The target is the nucleoid-associated protein CME22_00830 from a Gemmatimonadota bacterium: MVGFGKIMEMGQKLQERIKALQDELEKMEISASSKGGMVTATVNGQGSIRSVEIEKHLTEKGDQDLLENLVLEAISKAQDKANKISKKKMKKITGRLPIPLPGLGL

The starting design is an 84-residue minibinder: SPELRRELARKLRELSEWPRYFADLEERQAELRRRRRRGGRGGRRAELRFLEKRREAWRDYMELLQEFFEVARELAEEEAEEEE

Backbone model:
Amino acid sequence: MVGFGKIMEMGQKLQERIKALQDELEKMEISASSKGGMVTATVNGQGSIRSVEIEKHLTEKGDQDLLENLVLEAISKAQDKANKISKKKMKKITGRLPIPLPGLGL
Amino acid sequence: SPELRRELARKLRELSEWPRYFADLEERQAELRRRRRRGGRGGRRAELRFLEKRREAWRDYMELLQEFFEVARELAEEEAEEEE
């Protein structure tokens, strides 16, 4: 069982590190492109969309369905990268955090 | 206080559900990506809605962690004051 003083000490340090992580994630730029490179989306570490760049040739084709599909693909890939990065960084901060599961002694 | 102890326990129980919830989200995403490959605006709209939900879920998880430790800090301060 984790002592009360240890919980308080852990909490102060973790709150500071989580806040710093959130600030770091907000400032990140993470990019991904659709197949063929025709659309590139950039998000921050929290997955918020910062920009979408579309190759001129793609817009000149007039294929709206293809355009919409490639834009979604680029956004999905960029947000997936951001999610993985955020998840990994949070796991390093909370790696010893007691996540209560039924039957586990903490 | 008993109220803070109950709140701490409640937040700990909430945190314990998140690993399963994240696993459910990953499974749902795989399903939606398969639908997107079949095409259509319905599948794309469903995936866009899911992507926003996943982003919100991660934010909510981080906020819950901060709230849990805030309650833990308040309880620790209360206990220290009682020793005086």
């Amino acid at each position: 069982m984790v002592g009360f003083g240890k919980i308080m000490e852990m909490g102060q340090k973790l709150q500071e590190r989580i806040k710093a992580l959130q600030d770091e994630l907000e400032k990140m730029e993470i990019s991904a492109s659709s197949k063929g490179g025709m659309v590139t989306a950039t998000v921050n570490g929290q997955g918020s969309i910062r920009s979408v760049e579309i190759e001129k040739h793609l817009t000149e084709k007039g294929d709206q369905d293809l355009l919409e599909n490639l834009v979604l693909e680029a956004i999905s890939k960029a947000q997936d990268k951001a999610n993985k990065i955020s998840k990994k960084k949070m796991k390093k901060i909370t790696g010893r955090l007691p996540i209560p599961l039924p039957g586990l002694g903490l | 206080s008993p109220e803070l102890r109950r709140e701490l326990a409640r937040k700990l129980r909430e945190l314990s559900e998140w690993p399963r919830y994240f696993a459910d989200l990953e499974e749902r995403q795989a399903e939606l990506r398969r639908r997107r490959r079949r095409g259509g605006r319905g599948g794309r709209r469903a995936e866009l809605r899911f992507l926003e939900k996943r982003r919100e879920a991660w934010r909510d998880y981080m906020e819950l962690l901060q709230e849990f430790f805030e309650v833990a800090r308040e309880l620790a301060e209360e206990e220290a004051e009682e020793e005086e």

The binder has two helices, and the second makes most of the contacts. At one end, its arginines form salt bridges with target Asp65, Glu68 and Asp80. In the middle, binder Trp58 lies against target Ser86, Lys87 and Met90, and the far end reaches target Phe4 and Met8. All structures and effects on binding described here come from computer modelling, with nothing measured. Mutated residues always belong to the binder.

What happens when Tyr61, which has no steady target contact in the starting design, becomes Met?

Result: Predicted affinity falls sharply, and the model cannot place the binder with confidence. The starting contacts do not explain why.

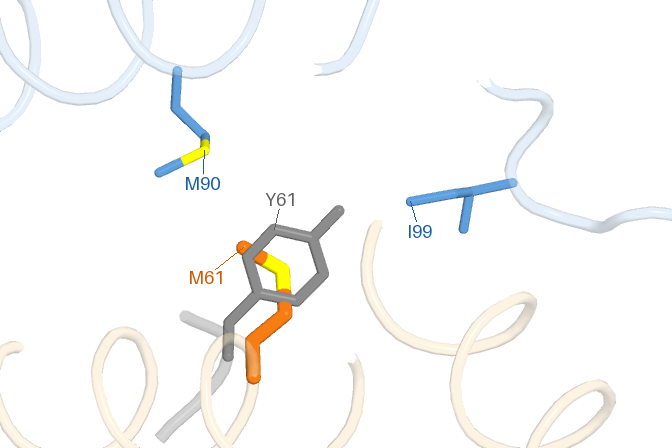
Tyr61 to Met near target Met90 and Ile99, with the old side chain gray, the new one orange and target residues blue. These views use one predicted model apiece and draw its polar contacts as dashes; only those that persist from model to model count as bonds in the text.

What about Gln29 to His with Arg44 to Trp? Gln29 grazes target Ser76 and Asp80, while Arg44 forms salt bridges with target Asp65 and Glu68 and rests against Asn69 and Leu72.

Result: The pair is computed to be strongly unfavorable, leaving no reliable pose. Tryptophan cannot pair with the acidic side chains, a plausible cause, though His29 may contribute.

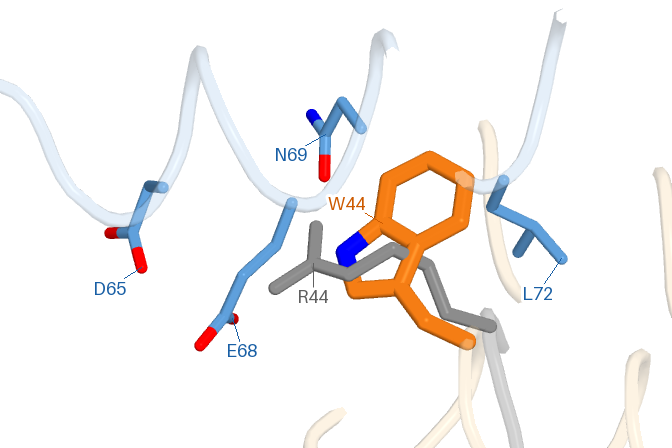
Arg44 to Trp, with target Asp65, Glu68, Asn69 and Leu72.

How do Ser16 to Ile, Arg33 to His, Trp58 to Tyr and Leu75 to Tyr fare together? Arg33 pairs with target Asp80, and Trp58 hydrogen-bonds to target Ser86. The other two lack steady contacts.

Result: The modelled interface deteriorates. His33 loses the salt bridge, and the smaller Tyr58 gives up both the hydrogen bond and target Met90. Either loss could matter, and Ile16 only brushes target Pro102 in return.

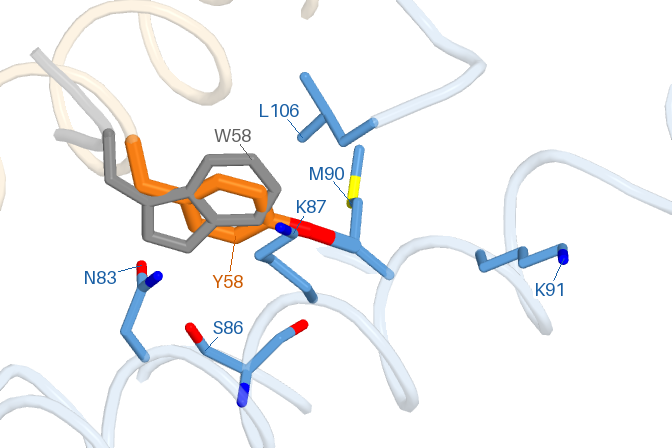
Trp58 to Tyr, with target residues including Ser86, Lys87 and Met90.

Next, what of Arg41 to Glu, Glu47 to Ser, Arg55 to Met and Glu79 to Met? On the target, Arg41 pairs with Glu68, Glu47 touches Leu72 and Ser76, Arg55 lies against Gln46 and Gly47, and Glu79 meets Phe4.

Result: Predicted affinity drops steeply, and the binder's position becomes uncertain. Putting a negative charge opposite target Glu68 is one suspect among the four changes.

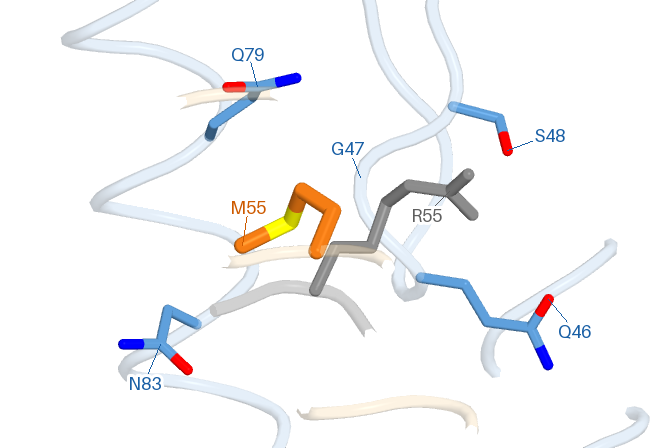
Arg55 to Met, with target residues including Gln46, Gly47 and Ser48.

What do Ala72 to Leu and Glu79 to Leu do? Ala72 hardly reaches target Ile7, and Glu79 sits against target Phe4.

Result: Predicted affinity rises, making this the best design so far. Leu72 now packs against Ile7 and Leu79 against Phe4, so nonpolar side chains probably suit this greasy patch. Binder Gln29 also gains a hydrogen bond to target Asp80.

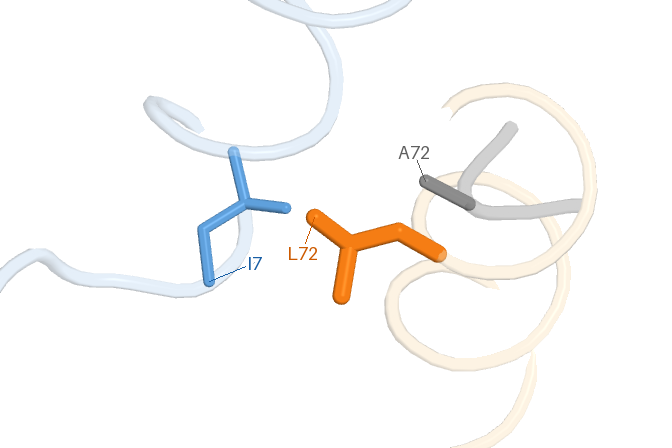
Ala72 to Leu beside target Ile7.

With both leucines in place, how does Gln29 to His with Arg54 to Lys compare? Both original residues bond to target Asp80, and Arg54 also leans on target Asn83.

Result: The modelled interface deteriorates badly. Lys54 keeps the salt bridge but leaves Asn83, His29 loses the hydrogen bond, and binder Glu26 no longer pairs with target Lys87. The area around Asp80 seems to depend on side-chain shape as well as charge.

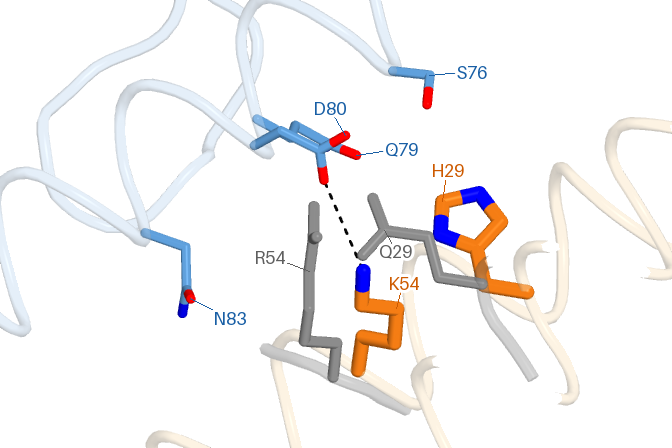
Arg54 to Lys and Gln29 to His, with target Ser76, Gln79, Asp80 and Asn83.

What if Tyr61 becomes His? In the best design so far, this tyrosine hydrogen-bonds to the backbone of target Gly103 and Leu104 and touches Leu106.

Result: The mutation is computed to be unfavorable. His61 makes no lasting contact. Like methionine earlier, it lacks tyrosine's long ring and hydroxyl, which may be needed to hold this target loop.

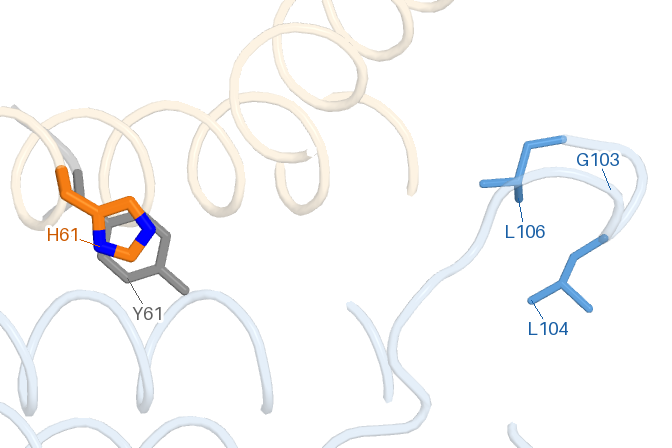
Tyr61 to His, with target Gly103, Leu104 and Leu106.

How does a candidate with Leu12 to Glu, Glu47 to Trp, Ala76 to Gly and Leu79 to Lys do? On the target, Leu12 touches Pro102, Glu47 meets Leu72 and Ser76, Ala76 contacts Phe4, Ile7 and Met8, and Leu79 covers Phe4.

Result: There is a large fall in predicted affinity. Glu12 and Trp47 keep their partners, but Gly76 only skims Met8 and Lys79 leaves Phe4. Lost nonpolar packing is a likely factor, and glycine may also loosen the helix.

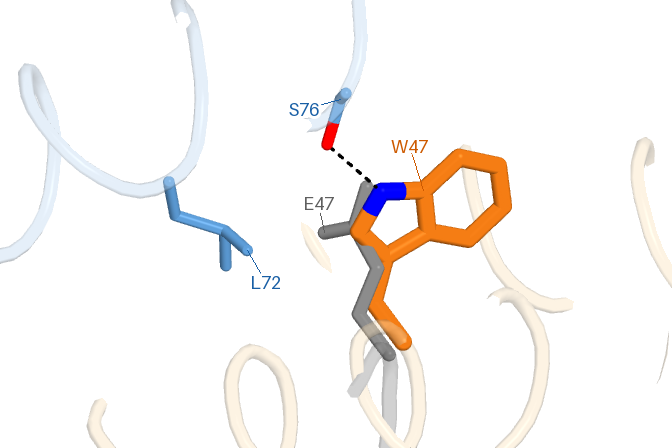
Glu47 to Trp, with target Leu72 and Ser76.

What comes of Arg44 to Ile, Arg54 to Gln, Leu65 to Gln and Glu77 to Phe? The arginines pair with target Asp65, Glu68 and Asp80. Leu65 touches target Met90 and Leu104, and Glu77 touches target Met8.

Result: The set is computed to be highly unfavorable, with no dependable binding pose. Removing two positive charges that face target acids could explain this, though no mutation can be singled out.

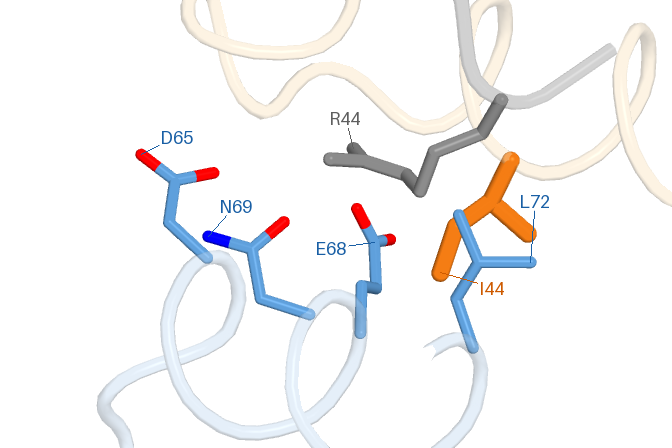
Arg44 to Ile, with target Asp65, Glu68, Asn69 and Leu72.

And Leu12 to His with Arg44 to Leu? Leu12 rests on target Pro102, while Arg44 bridges target Asp65 and Glu68 and lies along Leu72.

Result: Predicted affinity falls a long way. Leu44 still touches Glu68 and Leu72, but both salt bridges vanish, as does the one from binder Arg41. His12 only grazes the target loop. Packing alone seems a poor substitute for charge at position 44, though both mutations may count.

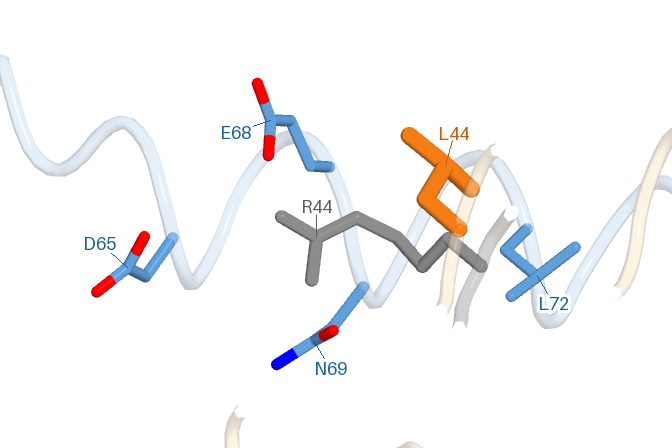
Arg44 to Leu, with target Asp65, Glu68, Asn69 and Leu72.

What is the effect of Arg59 to Gln and Glu70 to Gln? Arg59 has no steady partner, and Glu70 hydrogen-bonds to target Gln15.

Result: The modelled interface improves, and both mutations are carried forward. Gln70 keeps the bond, Gln59 brushes target Gln46, and binder Ala80 gains contact with target Phe4. With other contacts lost, including binder Glu47's bond to target Ser76, these shifts offer no clear explanation.

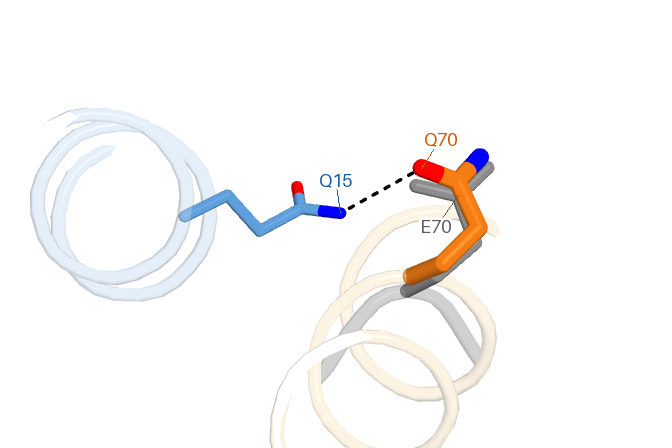
Glu70 to Gln beside target Gln15.

How about Arg44 to Gly with Gln66 to His? Arg44 holds its two salt bridges and now hydrogen-bonds to target Asn69. Gln66 touches target Ile18 and makes a backbone hydrogen bond with target Gln15.

Result: Predicted affinity plunges, and no trustworthy pose emerges. Glycine removes every side-chain interaction at position 44, the likelier cause, although His66 may share the blame.

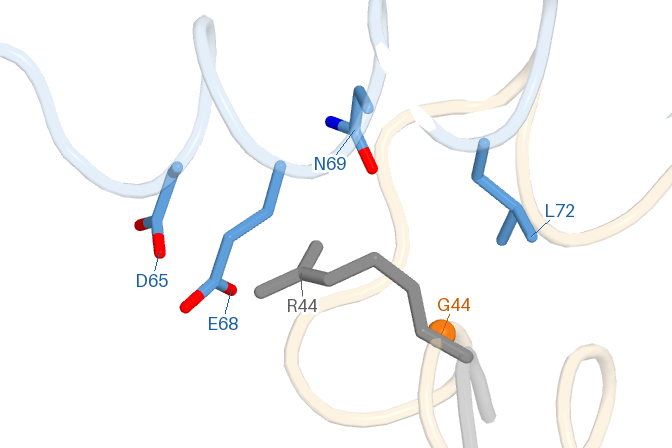
Arg44 to Gly, with target Asp65, Glu68, Asn69 and Leu72.

What does Gln66 to Ile do alone, at that same spot beside target Gln15 and Ile18?

Result: It is computed to be favorable and joins the best design so far. Ile66 nestles against target Gln15, Ile18 and Lys19, and binder Met62 reaches target Leu25. A branched nonpolar side chain probably fits Ile18 and its neighbors' carbon chains better than a polar one.

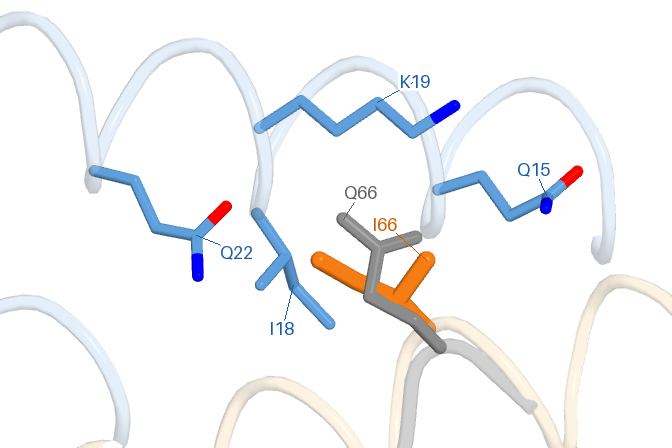
Gln66 to Ile, with target Gln15, Ile18, Lys19 and Gln22.

Do Arg28 to Glu and Lys53 to Arg matter? Neither original residue steadily contacts the target.

Result: Predicted affinity is essentially unchanged, and the pair is not kept. The new side chains also stay clear of the target, which probably explains why even a charge reversal is tolerated.

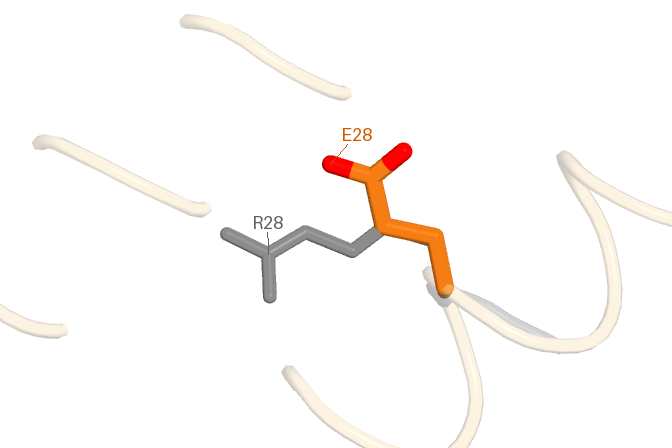
Arg28 to Glu, with no target residue close enough to draw.

What follows from Leu51 to Tyr, Phe69 to Leu, Arg73 to Val and Glu77 to Ala? On the target, Leu51 touches Ser76, Phe69 touches Gly11, Leu14 and Ile18, Arg73 bonds to Gln12, and both Arg73 and Glu77 meet Met8.

Result: Predicted affinity rises, and all four are kept. Tyr51 hydrogen-bonds to target Ser76 and reaches Gln79. Leu69 meets target Leu14 and Gln15, Val73 meets Gly11 and Gln12, and Ala77 stays on Met8. Smaller side chains may let the helices sit closer, but the credit belongs to the group.

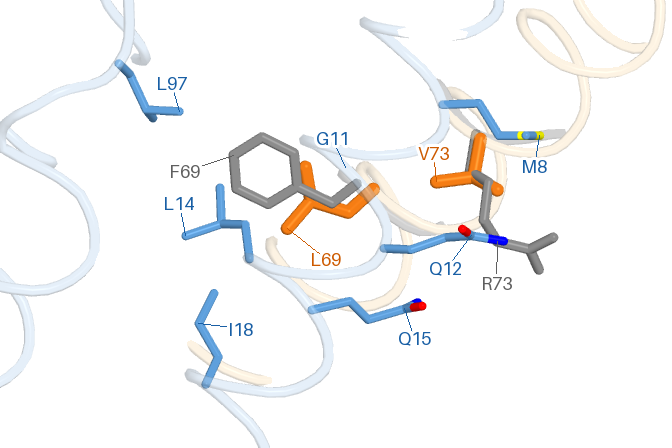
Phe69 to Leu and Arg73 to Val, with target residues including Gly11, Gln12, Leu14 and Gln15.

How do Leu15 to Asn, Ser16 to Asn, Arg36 to Gln and Leu69 to Tyr compare? On the target, Leu15 rests on Pro102, Ser16 grazes it, Arg36 touches Leu72 and bonds to Ser76, and Leu69 meets Leu14 and Gln15.

Result: The modelled interface deteriorates. Asn15 shifts to target Leu101, Tyr69 trades Gln15 for Ile18, and Asn16 and Gln36 have no steady partners. Binder Leu12 and Phe22 also leave the target loop, suggesting a weaker hold by the first helix.

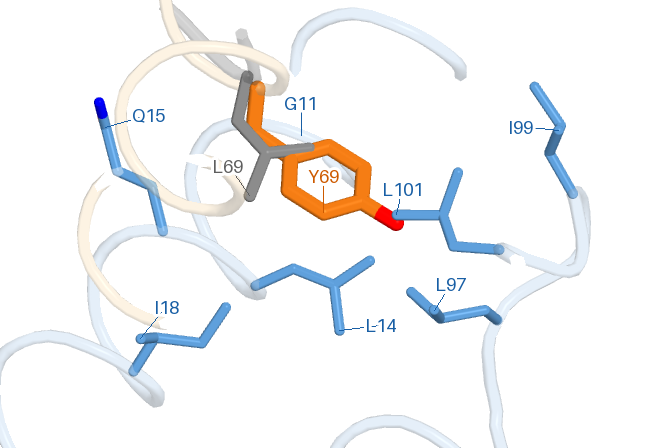
Leu69 to Tyr, with target residues including Leu14, Gln15 and Ile18.

The best design overall is the candidate that introduced Tyr51, Leu69, Val73 and Ala77, on top of Gln59, Ile66, Gln70, Leu72 and Leu79. Its interface is confidently modelled, and its predicted affinity is far above the starting design's: SPELRRELARKLRELSEWPRYFADLEERQAELRRRRRRGGRGGRRAELRFYEKRREAWQDYMELLIEFLQVLVELAAELAEEEE

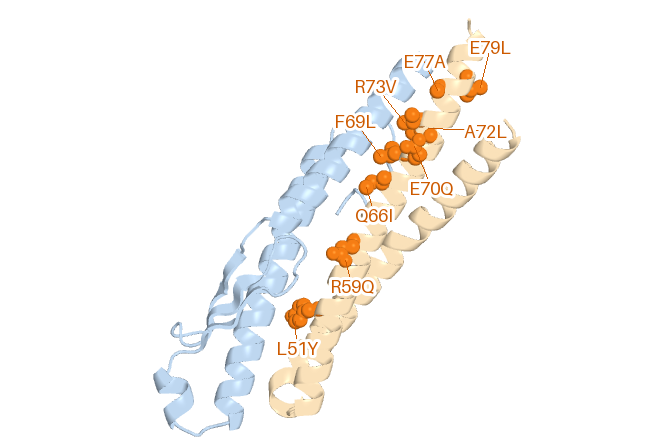
The final complex, with the target pale blue, the binder pale orange and side chains that differ from the start as orange spheres.

For this target, the predictions favor arginines facing its acids: binder positions 41 and 44 at target Asp65 and Glu68, and 33 and 54 at target Asp80, supported by binder Gln29. Every candidate replacing Arg44 fares far worse, though each carries other mutations.

In the middle, they favor binder Tyr51 at target Ser76, Trp58 at target Ser86 and Met90, and Tyr61 at the target loop from Pro102 to Leu104, which binder Leu12 and Leu15 also touch. Along the target helix from Phe4 to Lys19, they favor small to medium nonpolar side chains at binder positions 66, 69, 72, 73, 76, 77 and 79, with Gln70 bonding to target Gln15.

The predictions argue against removing those arginines, swapping Tyr61 for Met or His, and, more tentatively, putting glycine or charge against the target's Phe4 patch.